Side-chain changes in a minibinder against an NmrA-like protein

The target is an NmrA-like domain-containing protein from leotiomyceta, possibly a single domain of it. Its site consists mainly of strands and loops bearing hydrophobic, polar and charged side chains.

Target sequence: MSGTLWYPVYKLKLTLTIQDPDMPSPRYHTVVFVQTNEDGKGGGVKFHVTGDIVTGMHYESTPYDNPDMEPTLFSKELIGSTKAADFLPQWDAVLETLQPPPKQKAFNTKTMRTEPVKSWDPLTFYQPGDKRQPLIKCTEWIEEQAIPILMKNGLIATEAK

Starting 80-residue minibinder: NNFNFDFSYYDEYDFDEFDEILRDLIKTLLFAKKKLGRKLTEKDLVETTKKFIKKKGYSRSLFRYIKAQFIPLKKYVNEQ

Structure prediction before any mutation:
């Protein structure tokens, strides 16, 4: 009879090849990784949003190999642990209640460039001097929405185990 | 030569290249409007864009990205 099995939970940041000129740099792709080690090689599941802010991003959970083998790994931060008994279906159920980052850029026919949108209806773009709303991508979604709701639901425990 | 858009899972695609493609498509749409002698409908945009993608040899997946711009494209072309 074993006690409660816990998986470590990491926040990963991966380097990007192309930076967004409309956001402060550097930008990273940010994911939550739960290391189950079911493969015996340090693998698990990553949780993130993918896609782009021209068409809208979407939530994805998928198997992921040990992140230490990832060439683009910039950082790996332990943020807590999760009970194996809660994994995986409750994680997906909670995260699927969140709205992924919506479309936020469109083609501006006055400048002939893809730009951040000020308003969708009517479609308007920022002018010089306007206060800009921050763009929301994977990092903002992970740090400001996903991790907080996981902690609120008790899926990430931050106390030492 | 750089028509293969890999849809970035991390919002990492080249907007300069996409904008170049849209500028070229606008020329095609303006020509279609002139040939039809009337304002373009959404159906006209769909059909013209599909022909454009095929003629240029772009990936079919590019259609989804161009379609996301149909409202400003249709408005612009019909106002010219």
């Amino acid at each position: 009879m074993s006690g409660t099995l816990w998986y470590p939970v990491y926040k990963l940041k991966l380097t990007l090849t192309i930076q967004d000129p409309d956001m402060p740099s550097p930008r990273y792709h940010t994911v939550v990784f739960v290391q189950t080690n079911e493969d015996g090689k340090g693998g698990g599941v990553k949780f993130h949003v993918t896609g782009d802010i021209v068409t809208g991003m979407h939530y994805e959970s998928t198997p992921y190999d040990n992140p230490d083998m990832e060439p683009t790994l910039f950082s790996k931060e332990l943020i807590g642990s999760t009970k194996a008994a809660d994994f995986l279906p409750q994680w997906d159920a909670v995260l699927e209640t969140l709205q992924p980052p919506p479309k936020q850029k469109a083609f501006n026919t006055k400048t002939m460039r893809t730009e951040p949108v000020k308003s969708w209806d009517p479609l308007t773009f920022y002018q010089p001097g306007d206060k800009r709303q921050p763009l929301i991508k994977c990092t903002e979604w992970i740090e400001e929405q996903a991790i907080p709701i996981l902690m609120k639901n008790g899926l990430i425990a931050t106390e030492a185990k | 030569n750089n028509f293969n858009f890999d849809f970035s899972y991390y919002d990492e695609y080249d907007f300069d290249e996409f904008d170049e493609i849209l500028r070229d498509l606008i020329k095609t749409l303006l020509f279609a409007k002139k040939k039809l002698g009337r304002k373009l409908t959404e159906k006209d945009l769909v059909e013209t864009t599909k022909k454009f993608i095929k003629k240029k040899g772009y990936s079919r997946s590019l259609f989804r990205y161009i379609k996301a711009q149909f409202i400003p494209l249709k408005k612009y072309v019909n106002e010219q």

The binder meets the site through a loop (residues 9 to 13), helix 1 and helix 3. Every change below is to the binder, and contact partners always belong to the target. All structures and outcomes are computed, so experiments might show something different.

1. P72M+Y76L ranks worse than the starting design. In helix 3, methionine keeps proline's contact with target L123, but leucine retains only T109 of tyrosine's partners, losing M112. Binder L73 also leaves target F107. Reduced packing may explain the result.

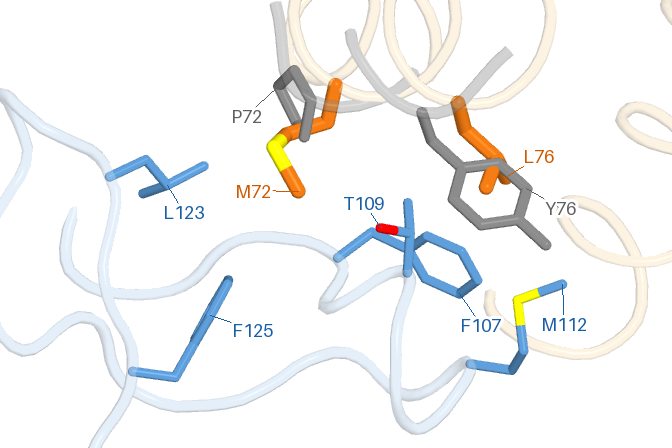
P72M+Y76L near target T109, M112 and L123, with old side chains gray, new ones orange and target residues blue. The close-ups each come from a single predicted structure, whose polar contacts are dashed; the discussion ignores those that don't recur across predictions.

2. Y10W+E12R is predicted to diminish binding. In the loop, Y10 lies against target L14, L16 and H29, while E12 contacts L16 and hydrogen-bonds to the T17 backbone. Tryptophan only grazes D52, arginine finds no stable partner, and the binder shifts, suggesting that the larger pair fits poorly.

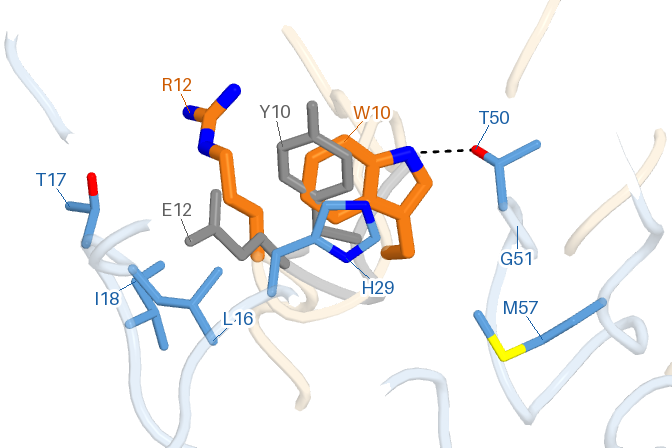
Y10W+E12R beside target L16, T17 and H29.

3. Q69N+Y76R ranks about level with the starting design, which is retained. Asparagine preserves the helix 3 hydrogen bond to the target F107 backbone but loses A106. Arginine gives up M112 and gains a hydrogen bond to the T109 backbone, perhaps offsetting the lost packing.

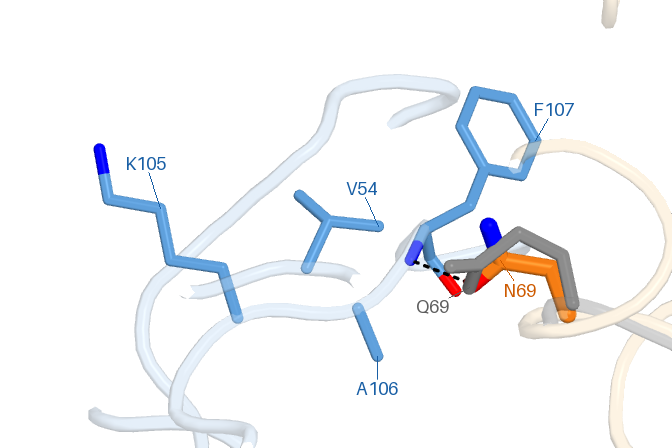
Q69N with target A106 and F107.

4. E12K+R23L is computed to be unfavorable. Lysine brushes target I18 instead of engaging L16 and T17. In helix 1, leucine still touches target M112 but cannot replace arginine's hydrogen bond to its backbone. Either loss could contribute.

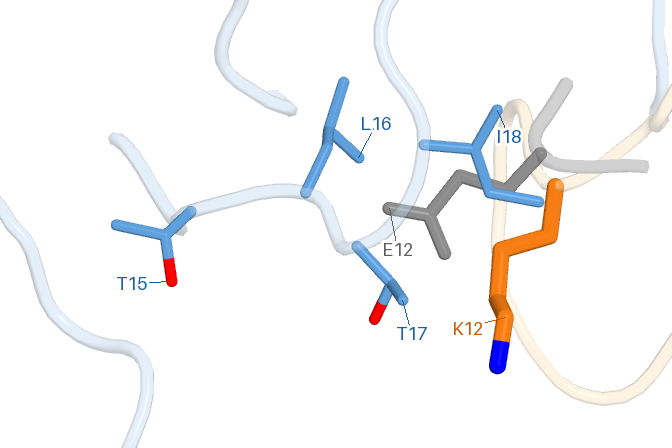
E12K near target L16, T17 and I18.

5. Y9W+Y10F is expected to hurt. Position 9 loses its packing against target T50 and its backbone hydrogen bond with G51. Phenylalanine at 10 keeps H29 but exchanges L14 and L16 for T50. Although binder E12 gains hydrogen bonds, aromatic character alone seems insufficient to preserve the loop's fit.

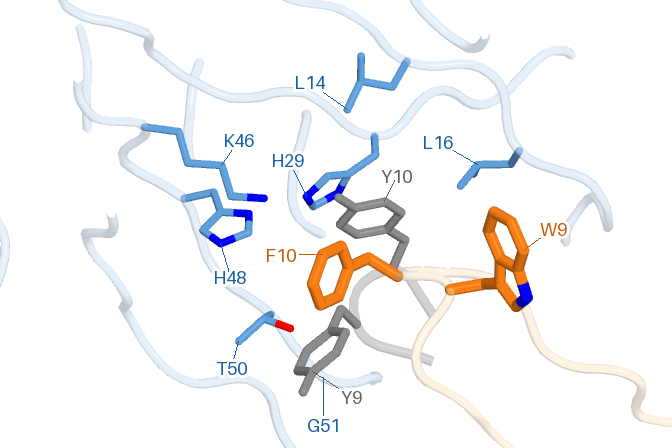
Y9W+Y10F among target L14, L16, H29 and T50.

6. D11N+L22H ranks far worse. Neutral asparagine loses aspartate's salt bridge to target K137 and hydrogen bond to the I53 backbone. Histidine in helix 1 still meets target F107, but its polar ring may suit that hydrophobic surface less well than leucine does.

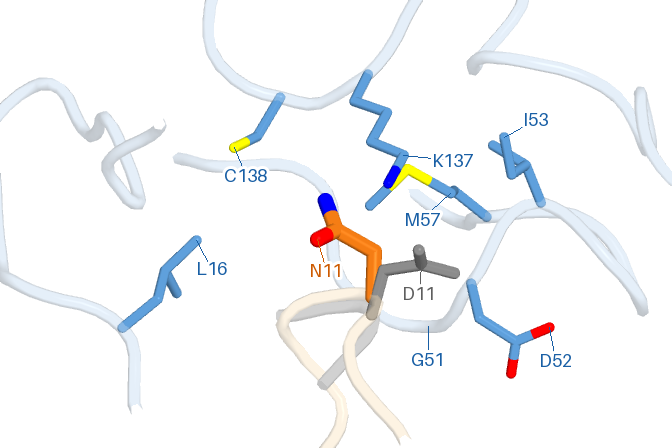
D11N beside target D52, I53 and K137.

7. Y65H+L73F is predicted to boost binding and becomes the best design so far. In helix 3, histidine stays against target T55 but gives up tyrosine's packing and hydrogen bond with D52. Phenylalanine, like leucine, contacts target F107. These contacts do not readily explain the gain.

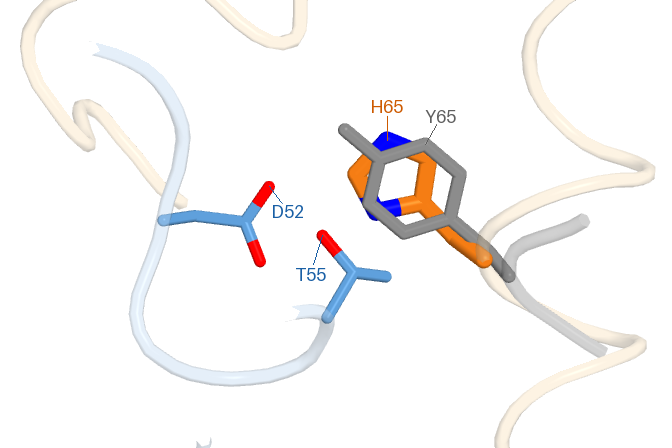
Y65H with target D52 and T55.

8. D19Y+R23L is computed to be strongly unfavorable against the new best design. Binder D19 normally rests against target F107, R113 and T114, hydrogen-bonding to T114's side chain and backbone, while R23 bonds to the M112 backbone. The variant cannot be placed reliably, so disruption of these helix 1 anchors is only an inference.

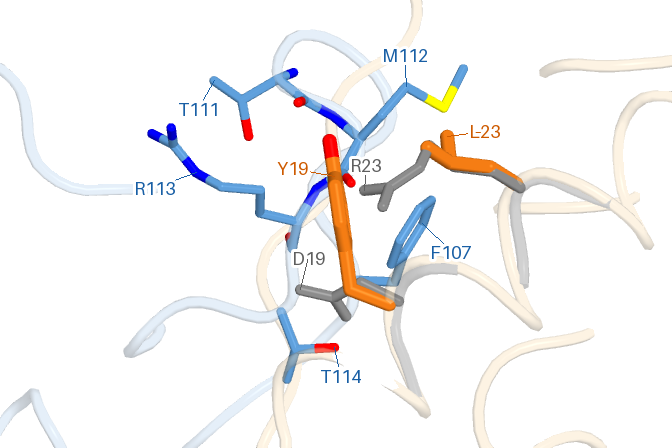
D19Y+R23L overlaid on the earlier pose, near target F107, M112 and T114.

9. Y10E+F73G is expected to hurt substantially. Glutamate hydrogen-bonds to target H29 but lacks tyrosine's contacts with L16, K46 and H48. Glycine has no side chain to cover target F107 and may also destabilize helix 3. Both changes remove aromatic packing, and their shares cannot be separated.

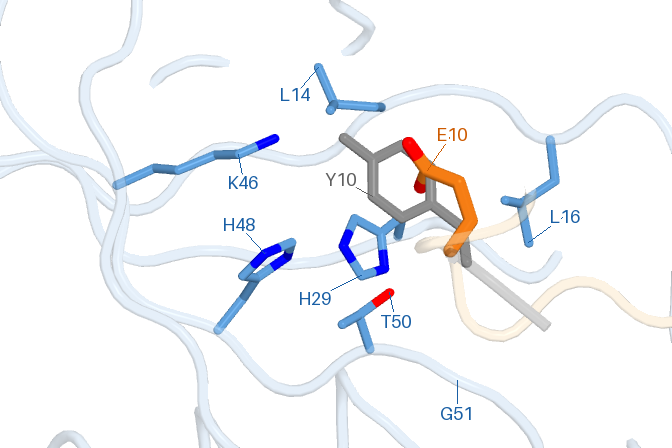
Y10E among target L16, H29, K46 and H48.

10. D11E+F73L ranks better and is carried forward, restoring the original leucine against target F107. The longer glutamate gives up aspartate's K137 salt bridge and bonds to G51 and I53, but packs against K137 and C138 and hydrogen-bonds to the C138 backbone. It also avoids the target's acidic D20 and D52, possibly easing repulsion.

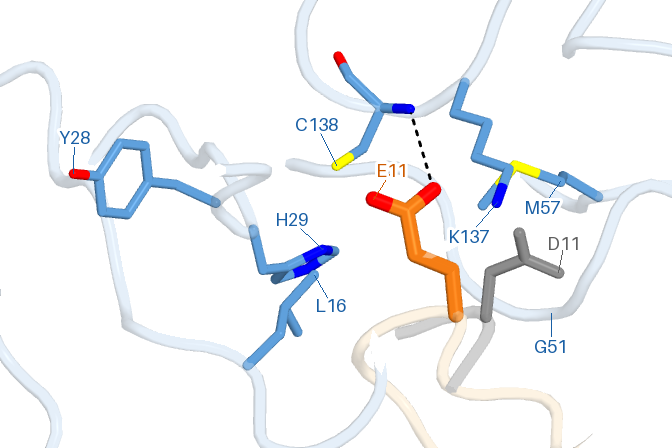
D11E near target G51, K137 and C138.

11. F7K+E12Y is predicted to diminish binding sharply. Loop residue F7 only skims target T50 and G51, and lysine makes no lasting contact. Tyrosine at 12 merely grazes I18, whereas glutamate lies along L16, T17 and I18 and bonds to the backbone of the last two. That appears the greater loss.

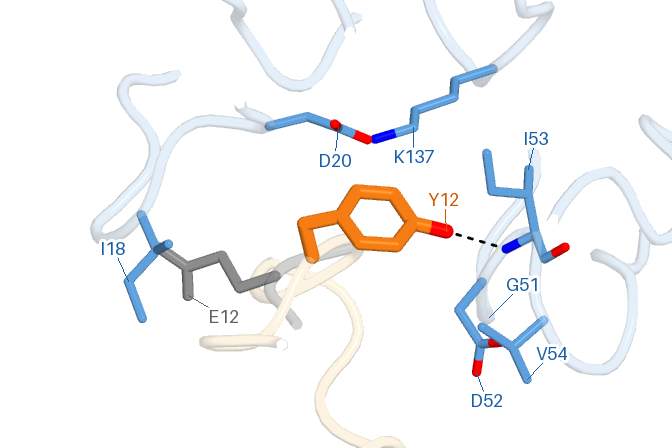
E12Y beside target I18, D20 and D52.

12. S8Y+L22H ranks far below the best design so far. Serine scarcely reaches target G51; tyrosine finds I18, but neighboring binder Y9 loses T50 and E60. Histidine again keeps contact with F107. Both variants containing L22H fare badly, suggesting a preference for leucine, though neither isolates it.

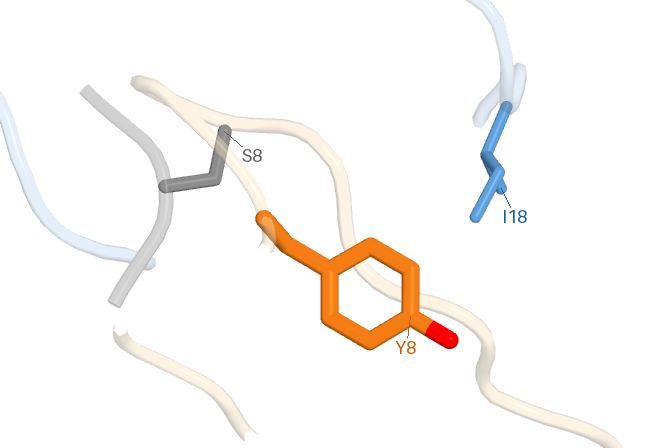
S8Y with target I18.

13. Y9S+Y13H is computed to be highly unfavorable. Binder Y9 covers target H48, T50 and E60, and Y13 covers D52 and V54. Their smaller replacements make only glancing contacts, consistent with a loop that benefits from broad packing surfaces.

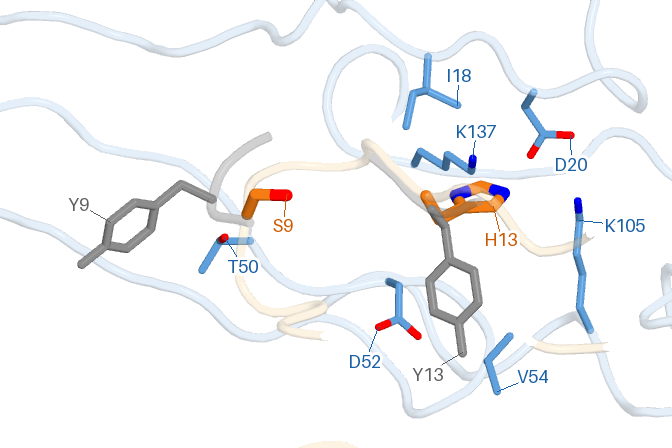
Y9S+Y13H near target T50, D52 and V54.

14. F7Y+E11W ranks worse. Position 7 gains a hydrogen bond from its backbone to target T50, but tryptophan loses glutamate's hold on K137 and C138, and binder E12 leaves L16. A bulky ring seems a poor substitute for the acid beside this lysine.

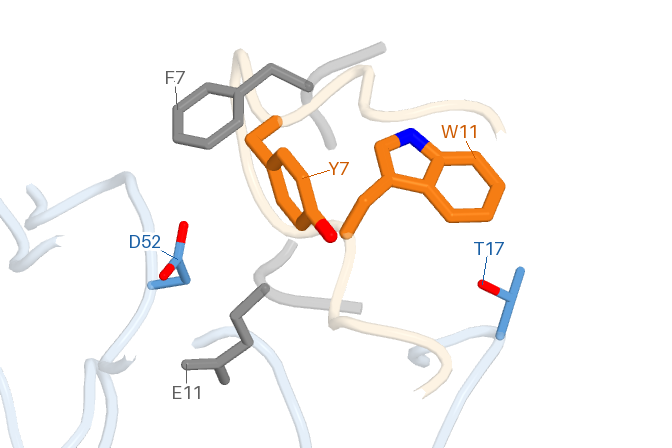
F7Y+E11W near target T17 and D52, with the old binder overlaid on the new pose.

15. F15Y+E17L is expected to help, and both helix 1 changes are kept. Tyrosine retains phenylalanine's packing against target V54, K105 and T114, adds D20 and P21, and hydrogen-bonds to D20. Position 17 has no stable target contact before or after. The added hydroxyl is therefore the likelier cause, although leucine could influence the helix itself.

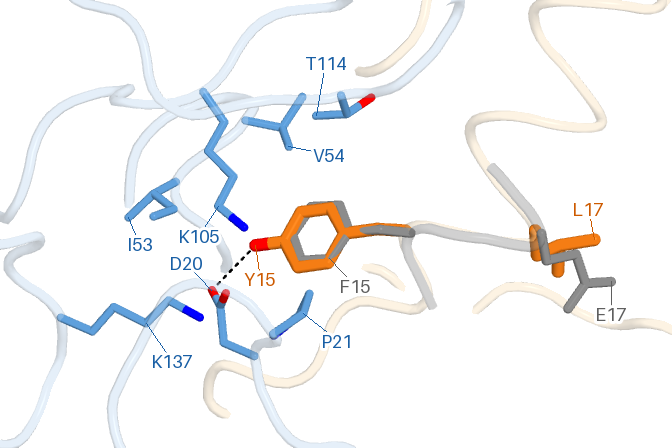
F15Y+E17L with target D20, P21, V54 and T114.

16. E11D+D19N leaves predicted binding about unchanged and is not adopted. Aspartate forms a salt bridge with target K137 in place of glutamate's with R27, and loses L16 and C138. Asparagine keeps both hydrogen bonds to T114, suggesting that these matter more than charge at 19. The tie also cautions against crediting glutamate alone for variant 10.

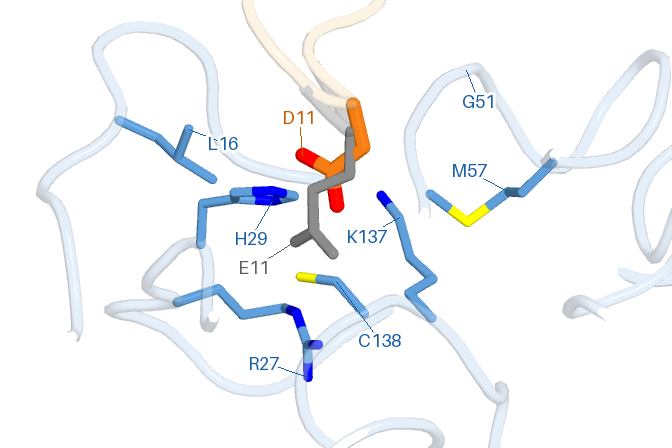
E11D among target R27, K137 and C138.

17. Y13I+Y15V is predicted to diminish binding. Isoleucine preserves the contacts with target D52 and V54, but valine reaches only T114, losing the D20 hydrogen bond and the ring's other packing. Binder E12 also loses its bonds to T17. The shorter reach at 15 plausibly contributes.

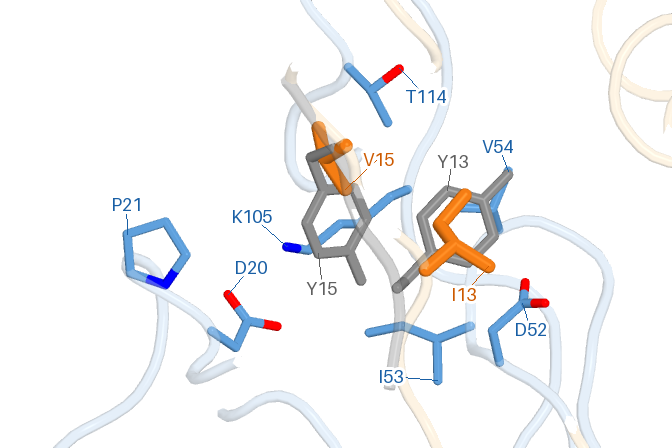
Y13I+Y15V beside target D20, D52, V54 and T114.

The overall best design is variant 15, which carries D11E+F15Y+E17L+Y65H relative to the start. It ranks far better than the starting design, and its interface is predicted with confidence.

Final sequence: NNFNFDFSYYEEYDYDLFDEILRDLIKTLLFAKKKLGRKLTEKDLVETTKKFIKKKGYSRSLFRHIKAQFIPLKKYVNEQ

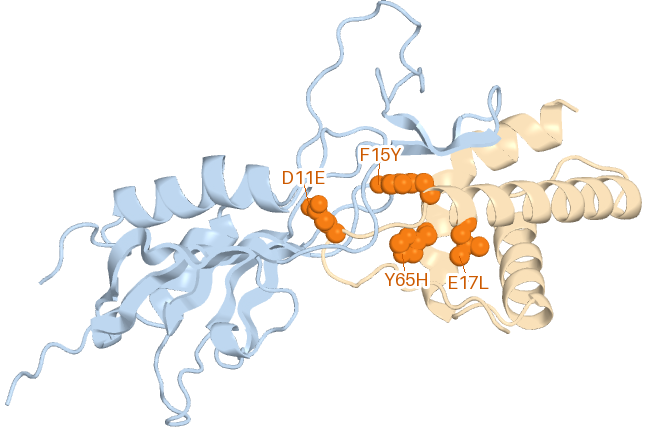
The final complex, with the target pale blue, the binder pale orange and side chains differing from the start as orange spheres.

In the binder's loop, the predictions favor tyrosine at 10 against target L14, L16 and H29, an acid at 11 near K137, glutamate at 12 for the T17 and I18 backbone, and a large side chain at 13 over D52 and V54. In helix 1, they favor tyrosine at 15 reaching target D20, aspartate or asparagine at 19 bonding to T114, and arginine at 23 bonding to the M112 backbone.

Around target F107, the favored pattern is hydrophobic packing from binder L22, I26 and leucine or phenylalanine at 73, with an amide at 69 for the F107 backbone. Binder H65 against target T55 and Y76 against T109 and M112 accompany the best result. Because changes come in pairs, these individual preferences remain inferences. The predictions argue against tryptophan at binder positions 9 to 11, basic or aromatic residues at 12, histidine at 22, leucine at 23, and small side chains at 15 or 73.